An exposed β-strand poses a double chemical problem: its backbone offers hydrogen bonds only to a precisely aligned partner, and the side chains around it need neighbors of suitable shape and polarity. The site considered here, on a BrnT family toxin from Pseudomonadota, combines strands with nearby helices and loops, mixing hydrophobic and charged residues. The binder is a 92-residue miniprotein. All structures and binding outcomes here are computed by a model, and none has been measured.

The target sequence, which may be one domain of the toxin: MKITSHPAKRQATLDNRGLDLDVDGAEAFAGRTLTLADDRHDYGEPRFQTYGFVRGRLVMVVWTPRGEARHVISMRHCHDKEARKVLPYLA

The starting binder: MRELSLDELLRVARRAAEAARREARAFARELGASSVSGVQVVARTPRGRRLKVVIEPIIHRDGSVTFLLSADGRILAISGDLDRAIESLRRQ

The predicted pose of the binder on its target:
């Protein structure tokens, strides 16, 4: 899986949330997923939200395509309300 | 993992796309219990290469679907025109 991220954001997310945008992003994308386009705003680039699992917990990954790579912008664990809405749609 | 020719992949992808579009409309209207699945296979190209092909649906707010096509972890296309995207694999 070809993944990139901004190094400062990768480190901050690891420090603040215990999530590695590259390593955990690859795990989240590799399993059962649901991907939604975030077209509510004009971000100047396409933006996607992928729900997946990292170490058995549901995460939401914000990313954009850059060439052949998935550029991961952010990642967080999902709260209970969000998880209840999303889990039925994960394969 | 299944190994498919590109013609077999086209047939499988068309069926998956029809199913994904049906489920995306349900998702946009209500909280249906069905999952939205993609395709993960090994595809043989006419040039003799074997690629791990992943096709993932992307659901838009209006209920439409586009597809993320990857080969060996590399994004090759994000498109609603899955046939054209898969045909590009013939050059691989």
């Amino acid at each position: 899986m070809k993944i990139t991220s901004h190094p400062a954001k990768r480190q901050a997310t690891l420090d603040n949330r215990g999530l590695d945008l590259d390593v955990d992003g690859a795990e989240a994308f590799a399993g059962r997923t649901l991907t939604l386009a975030d077209d509510r705003h004009d971000y100047g680039e396409p933006r996607f939200q992928t729900y997946g699992f990292v170490r058995g917990r549901l995460v939401m990954v914000v990313w954009t395509p850059r060439g052949e790579a998935r550029h991961v912008i952010s990642m967080r664990h999902c709260h209970d309300k969000e998880a209840r809405k999303v889990l039925p749609y994960l394969a | 993992m299944r190994e498919l020719s590109l013609d077999e992949l086209l047939r499988v992808a068309r069926r998956a796309a029809e199913a994904a579009r049906r489920e995306a409309r349900a998702f946009a209207r209500e909280l249906g219990a069905s999952s939205v699945s993609g395709v993960q296979v090994v595809a043989r190209t006419p040039r003799g290469r074997r690629l791990k092909v992943v096709i993932e649906p992307i659901i838009h707010r209006d209920g439409s679907v586009t597809f993320l096509l990857s080969a060996d972890g590399r994004i090759l296309a994000i498109s609603g025109d899955l046939d054209r995207a898969i045909e590009s694999l013939r050059r691989q």

Each round mutates the working design, meaning the best binder so far. The first changes serine 34 to glycine, in a binder loop that only grazes the target's Pro88 and Tyr89. Predicted affinity is about the same. Glycine makes the same glancing approach, suggesting that the serine side chain adds little. The starting binder remains the working design.

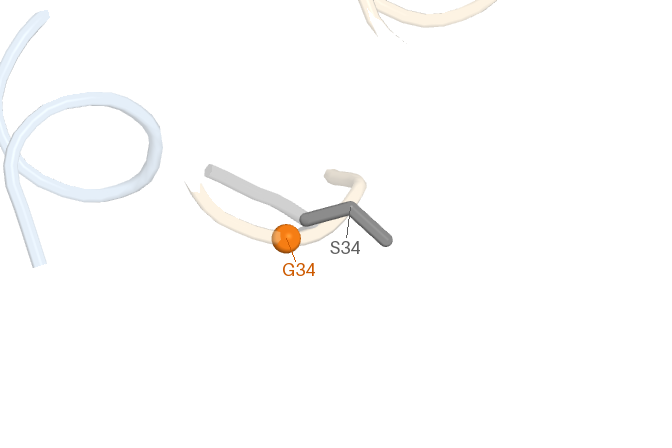
Serine 34 to glycine, with the old side chain in gray and the new residue in orange; target residues, blue in close-ups, are too distant to appear here. Dashes in these pictures mark polar contacts in a single prediction; some don't hold up in repeat predictions, and the text doesn't count them.

Round 2 changes glutamate 56 to leucine and isoleucine 58 to leucine, both in the binder's third strand. Glu56 forms a salt bridge with target Arg70, while Ile58 rests against target Thr35, Ala37 and Phe48. The result is a large predicted loss, and both mutations are dropped. Leu56 only brushes the target, and Leu58 no longer reaches Ala37. Binder Val36 also loses its backbone hydrogen bond to target Tyr89, and binder Ile75 its contact with Arg70. The lost charge, the altered branching or both could be responsible.

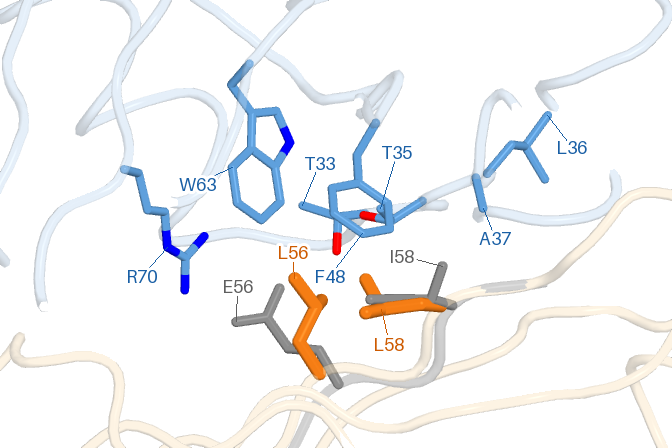
Glutamate 56 to leucine and isoleucine 58 to leucine, with target Thr35, Ala37, Phe48 and Arg70.

Round 3 takes leucine 68 to tyrosine in the binder's fourth strand, where leucine lies against target Trp63. This variant is far less likely to bind, by the model, and cannot be placed on the target with confidence. A larger, hydroxyl-bearing ring may not fit beside the tryptophan, though there are no reliable contacts to check. Leu68 stays.

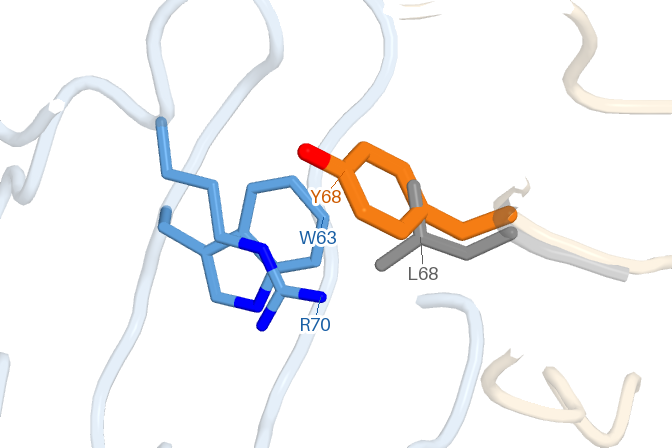
Leucine 68 to tyrosine, beside target Trp63 and Arg70.

Round 4 pairs isoleucine 59 to leucine with histidine 60 to tyrosine. In the third strand, Ile59 makes backbone hydrogen bonds with target Thr35 and Ala37 and touches target Leu36, while His60 sits against Ala37. Predicted affinity rises, and both mutations enter the working design. Leu59 preserves the old contacts and also reaches target Leu34, and Tyr60 still meets Ala37. Broader hydrophobic contact along the paired strands is a plausible reason, but neither mutation can be credited alone.

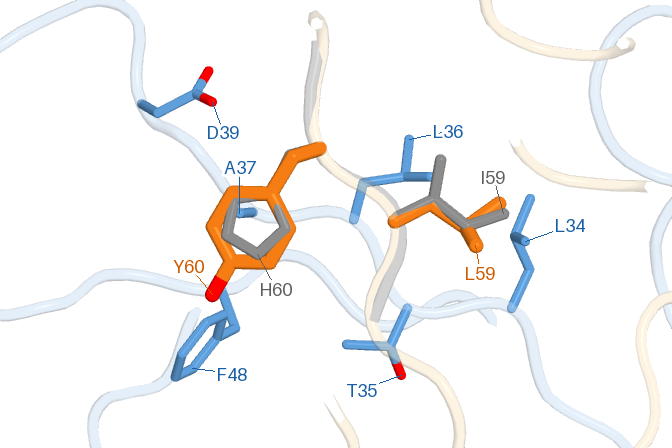
Isoleucine 59 to leucine and histidine 60 to tyrosine, along target Leu34, Thr35, Leu36 and Ala37.

In round 5, the mutations are arginine 61 to asparagine and isoleucine 75 to arginine. The binder's loop residue Arg61 touches target Asp39 and Arg40, despite sharing the latter's charge. Ile75, in the fifth strand, nestles among target Pro65, Glu68 and Arg70 and shares a backbone hydrogen bond with Glu68. Predicted affinity falls sharply, so neither is kept. No dependable binding arrangement emerges. Replacing a hydrophobic residue with a positive one beside Arg70 may be disruptive, but the change at 61 could also contribute.

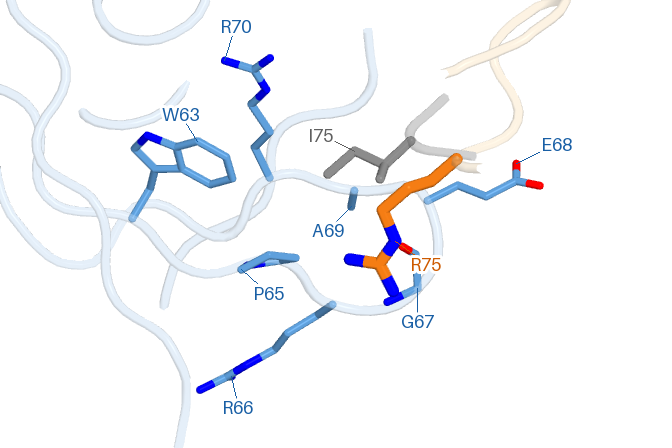
Isoleucine 75 to arginine, among target Trp63, Pro65, Glu68 and Arg70.

Round 6 changes isoleucine 78 to histidine, farther along the fifth strand, where isoleucine contacts target Phe48 and Pro65. This is predicted to impair binding and is set aside. Histidine keeps Phe48 but loses Pro65, and binder Ile75 loses contact with target Arg70. A flat, polar ring probably suits this nonpolar patch less well than a branched hydrocarbon.

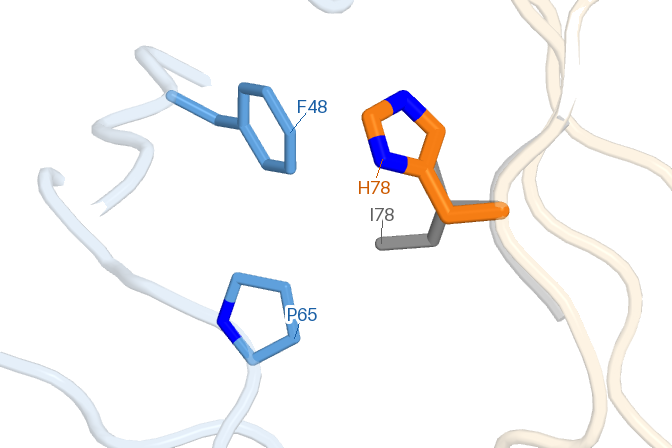
Isoleucine 78 to histidine, with target Phe48 and Pro65.

Round 7 converts glutamine 40 to arginine in the binder's second strand, where glutamine just skims target Ala30. The outcome is a predicted gain, and the arginine is carried forward. It forms hydrogen bonds to the backbone of target Ala30 and Gly31. Its length and its guanidinium group, a good hydrogen-bond donor, likely let it engage carbonyl oxygens that glutamine misses.

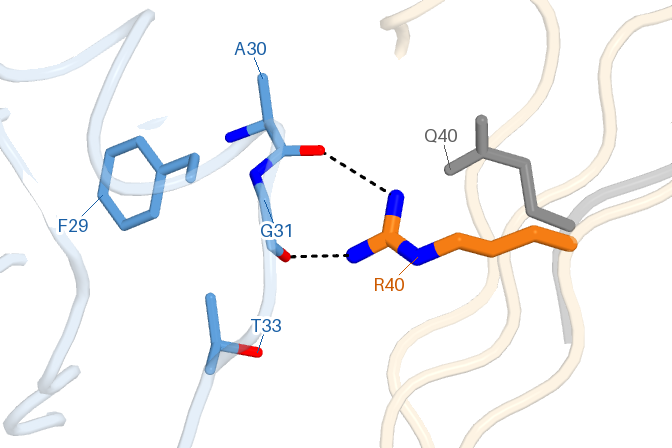
Glutamine 40 to arginine, near target Phe29, Ala30, Gly31 and Thr33.

Round 8 changes isoleucine 58 to methionine, replacing the side chain that covers target Thr35, Ala37 and Phe48. Predicted affinity is much lower, and Ile58 is retained. Methionine trades Ala37 for target Trp63. Binder Arg40 gains a hydrogen bond to the backbone of target Phe29, but binder Glu56 and Ser70 lose theirs to target Thr33 and Arg70, respectively, and binder Leu59 parts from target Leu34. The longer, flexible chain seems to disturb the surrounding fit, so hydrophobicity alone is probably not enough here.

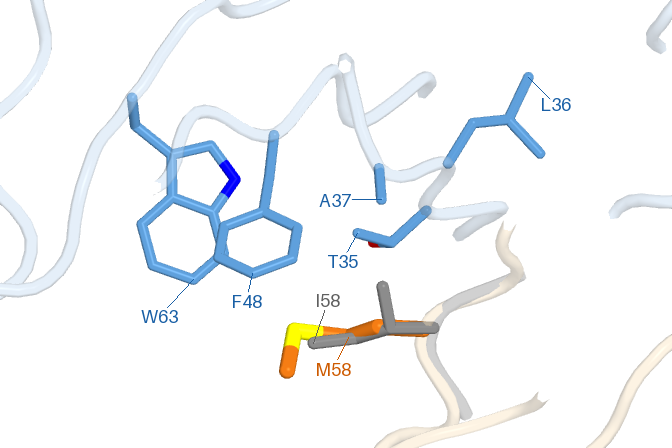
Isoleucine 58 to methionine, with target Thr35, Ala37, Phe48 and Trp63.

Round 9 combines arginine 40 to proline with leucine 59 to isoleucine. The arginine bonds to the backbone of target Ala30 and Gly31, and the leucine spans target Leu34 and Leu36. By the model, this design is much less likely to bind, and it is discarded. Pro40 makes no lasting target contact, while Ile59 keeps its backbone pairing but gives up Leu34. Proline lacks a backbone NH and may also distort the binder's strand, although the two mutations' effects cannot be separated.

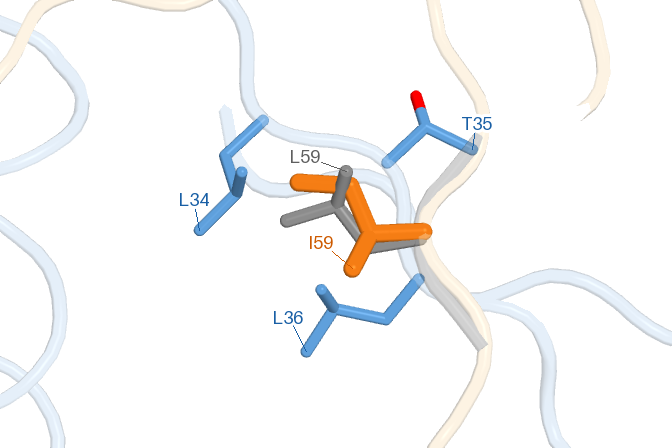
Leucine 59 to isoleucine, beside target Leu34, Thr35 and Leu36.

Round 10 takes phenylalanine 27 to isoleucine in the binder's first helix, where the ring leans on target Leu36 and Tyr89. A large predicted loss follows, so Phe27 stays. Isoleucine reaches only Tyr89, and binder Val36 loses its backbone hydrogen bond to that residue, although binder Arg74 picks up target Lys2. The broad ring probably bridges a gap that isoleucine cannot, helping to seat the adjacent loop.

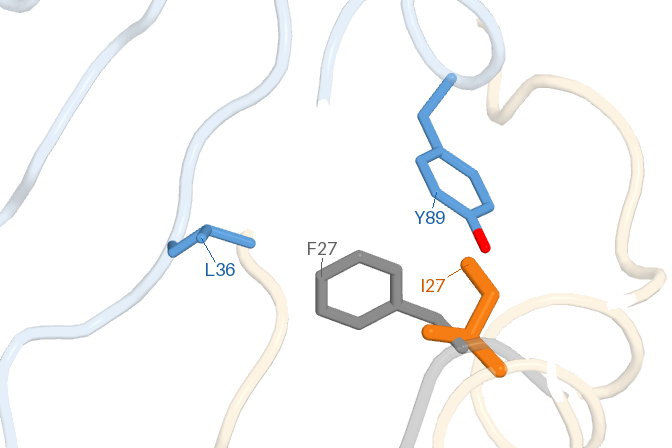
Phenylalanine 27 to isoleucine, with target Leu36 and Tyr89.

Round 11 changes isoleucine 78 to glutamine, opposite target Phe48 and Pro65. Predicted affinity falls, and the mutation is dropped. Like histidine, glutamine retains only Phe48. Binder Glu56 shifts its hydrogen bond from target Thr33 to Thr35, while binder Leu59 and Ser70 lose their links to target Leu34 and Arg70. The polar amide appears to be a poor match for this patch.

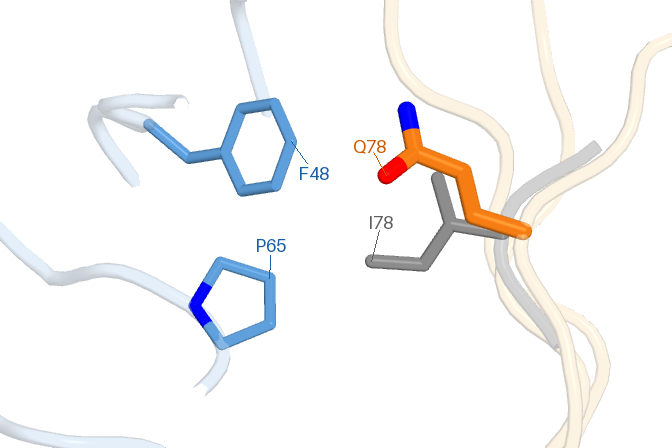
Isoleucine 78 to glutamine, with target Phe48 and Pro65.

In round 12, leucine 31 to glutamate alters a binder loop position that has no persistent contact with the target. Predicted affinity is higher, and Glu31 joins the working design. It has no persistent contact either. Elsewhere, binder Arg74 gains contact with target Lys2, and binder Ser70 loses its hydrogen bond to target Arg70. These shifts do not clearly explain the gain; an effect on the loop or on overall charge is possible.

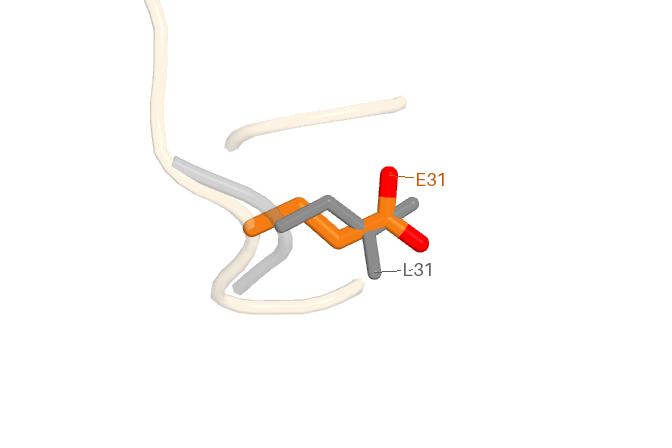
Leucine 31 to glutamate, with no target residue near enough to draw.

Round 13 changes isoleucine 78 to threonine, again at the contact with target Phe48 and Pro65. The variant is less likely to bind, by the model, and Ile78 remains. Threonine holds neither partner, and binder Leu59 and Arg74 lose touch with target Leu34 and Lys2. Since threonine shares isoleucine's β-branching, the position seems to need nonpolar bulk, which also fits the histidine and glutamine results.

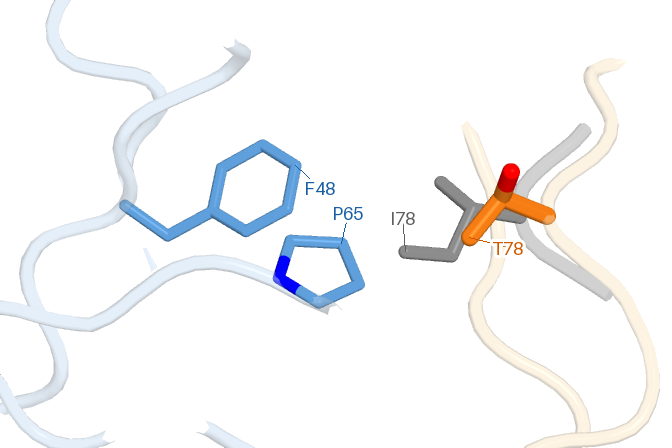
Isoleucine 78 to threonine, with target Phe48 and Pro65.

Round 14 shortens isoleucine 86 to valine in the binder's second helix, at a position without sustained target contact. Predicted affinity is essentially unchanged, and the working design stands. Valine likewise stays off the target. Binder Ile75 gains target Trp63 while binder Ile78 loses target Phe48, shifts that may offset each other.

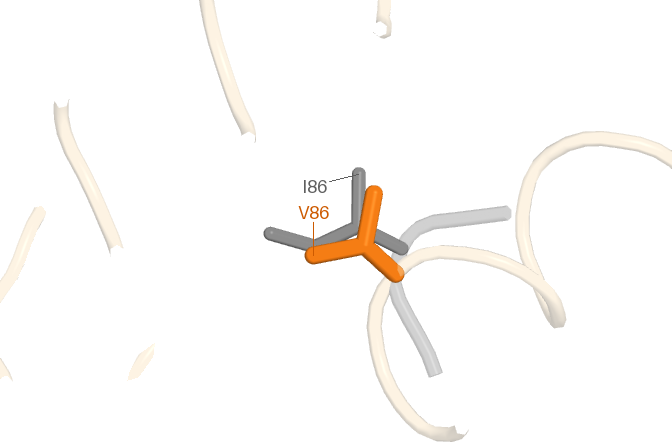
Isoleucine 86 to valine, with no target residue close enough to appear.

Round 15 brings valine 36 to leucine and isoleucine 55 to valine. The binder's loop residue Val36 touches target Leu34 and bonds through its backbone to target Tyr89, whereas Ile55, in the third strand, has no regular target partner. There is no clear predicted gain or loss, and neither is adopted. The new leucine keeps the backbone bond but loses Leu34, and Val55 remains unengaged. Binder Ser70 regains its bond to target Arg70 as binder Arg74 leaves target Lys2. At binder position 36, the backbone may matter more than the exact side chain.

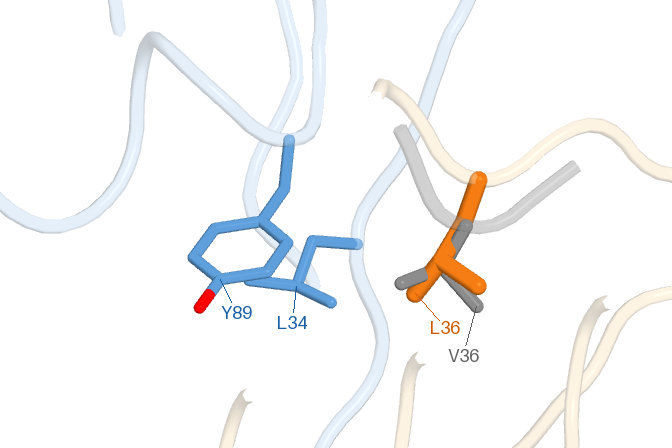
Valine 36 to leucine, near target Leu34 and Tyr89.

Round 16 changes alanine 33 to leucine and glutamate 56 to valine. Ala33, in a binder loop, touches target Tyr89, while Glu56 has a hydrogen bond to target Thr33 and a salt bridge to target Arg70. Predicted affinity holds about level, leaving the working design as it is. Leu33 still meets Tyr89, but Val56 only grazes target Thr33 and Thr35. Either the polar contacts are dispensable or Leu33 compensates for them. The first reading would point toward position 58 as the source of the loss in round 2.

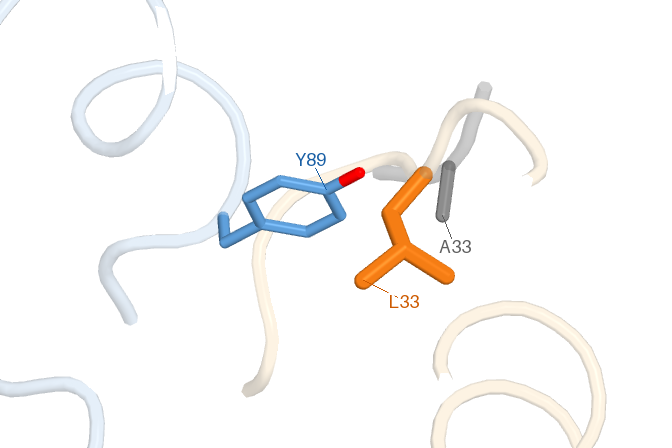
Alanine 33 to leucine, beside target Tyr89.

Round 17 changes leucine 59 to alanine, where the side chain covers target Leu34 and Leu36 and the backbone pairs with target Thr35 and Ala37. The mutation is predicted to impair binding severely and is not kept. The backbone bonds survive, but both side-chain contacts vanish. New contacts, from binder Phe27 to target Leu34 and from binder Tyr60 and Arg61 to target Asp39, do not make up the difference. Strand pairing apparently needs hydrophobic packing alongside it.

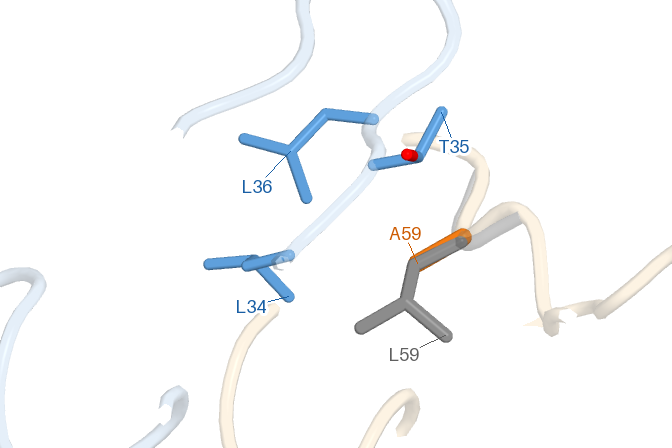
Leucine 59 to alanine, with target Leu34, Thr35 and Leu36.

The best design overall is the one from round 12, with predicted affinity far higher than at the start. It carries leucine 31 to glutamate, glutamine 40 to arginine, isoleucine 59 to leucine and histidine 60 to tyrosine.

Its sequence: MRELSLDELLRVARRAAEAARREARAFAREEGASSVSGVRVVARTPRGRRLKVVIEPILYRDGSVTFLLSADGRILAISGDLDRAIESLRRQ

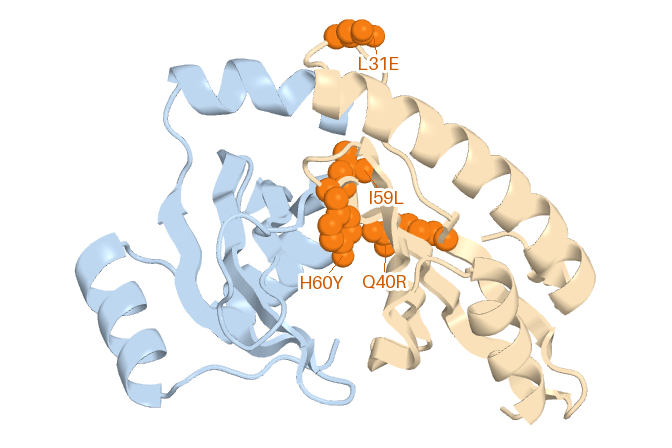
The whole final complex, with the target in pale blue, the binder in pale orange and side chains that differ from the start as orange spheres.

Against this target, the predictions favor a binder strand that pairs with the backbone of target Thr35 and Ala37, supported by closely fitted hydrophobic side chains. On the binder, that means isoleucine at 58 against target Thr35, Ala37 and Phe48, and leucine at 59 across target Leu34 and Leu36. Around that strand they favor phenylalanine at 27 spanning target Leu36 and Tyr89, leucine at 68 beside target Trp63, and isoleucine at 78 on target Phe48 and Pro65. Binder Tyr60 and Ile75 belong to the favored design too, though their evidence comes only from paired mutations.

Among polar binder residues, the predictions favor arginine at 40, donating a hydrogen bond to the target backbone at Gly31, and glutamate at 31, for reasons the contacts leave open. The need for a salt bridge from binder Glu56 is uncertain. The changes to avoid, by the model, are polar residues at 78, smaller side chains at 27 or 59, tyrosine at 68 and methionine at 58, and probably also leucine at 58, proline at 40 and arginine at 75.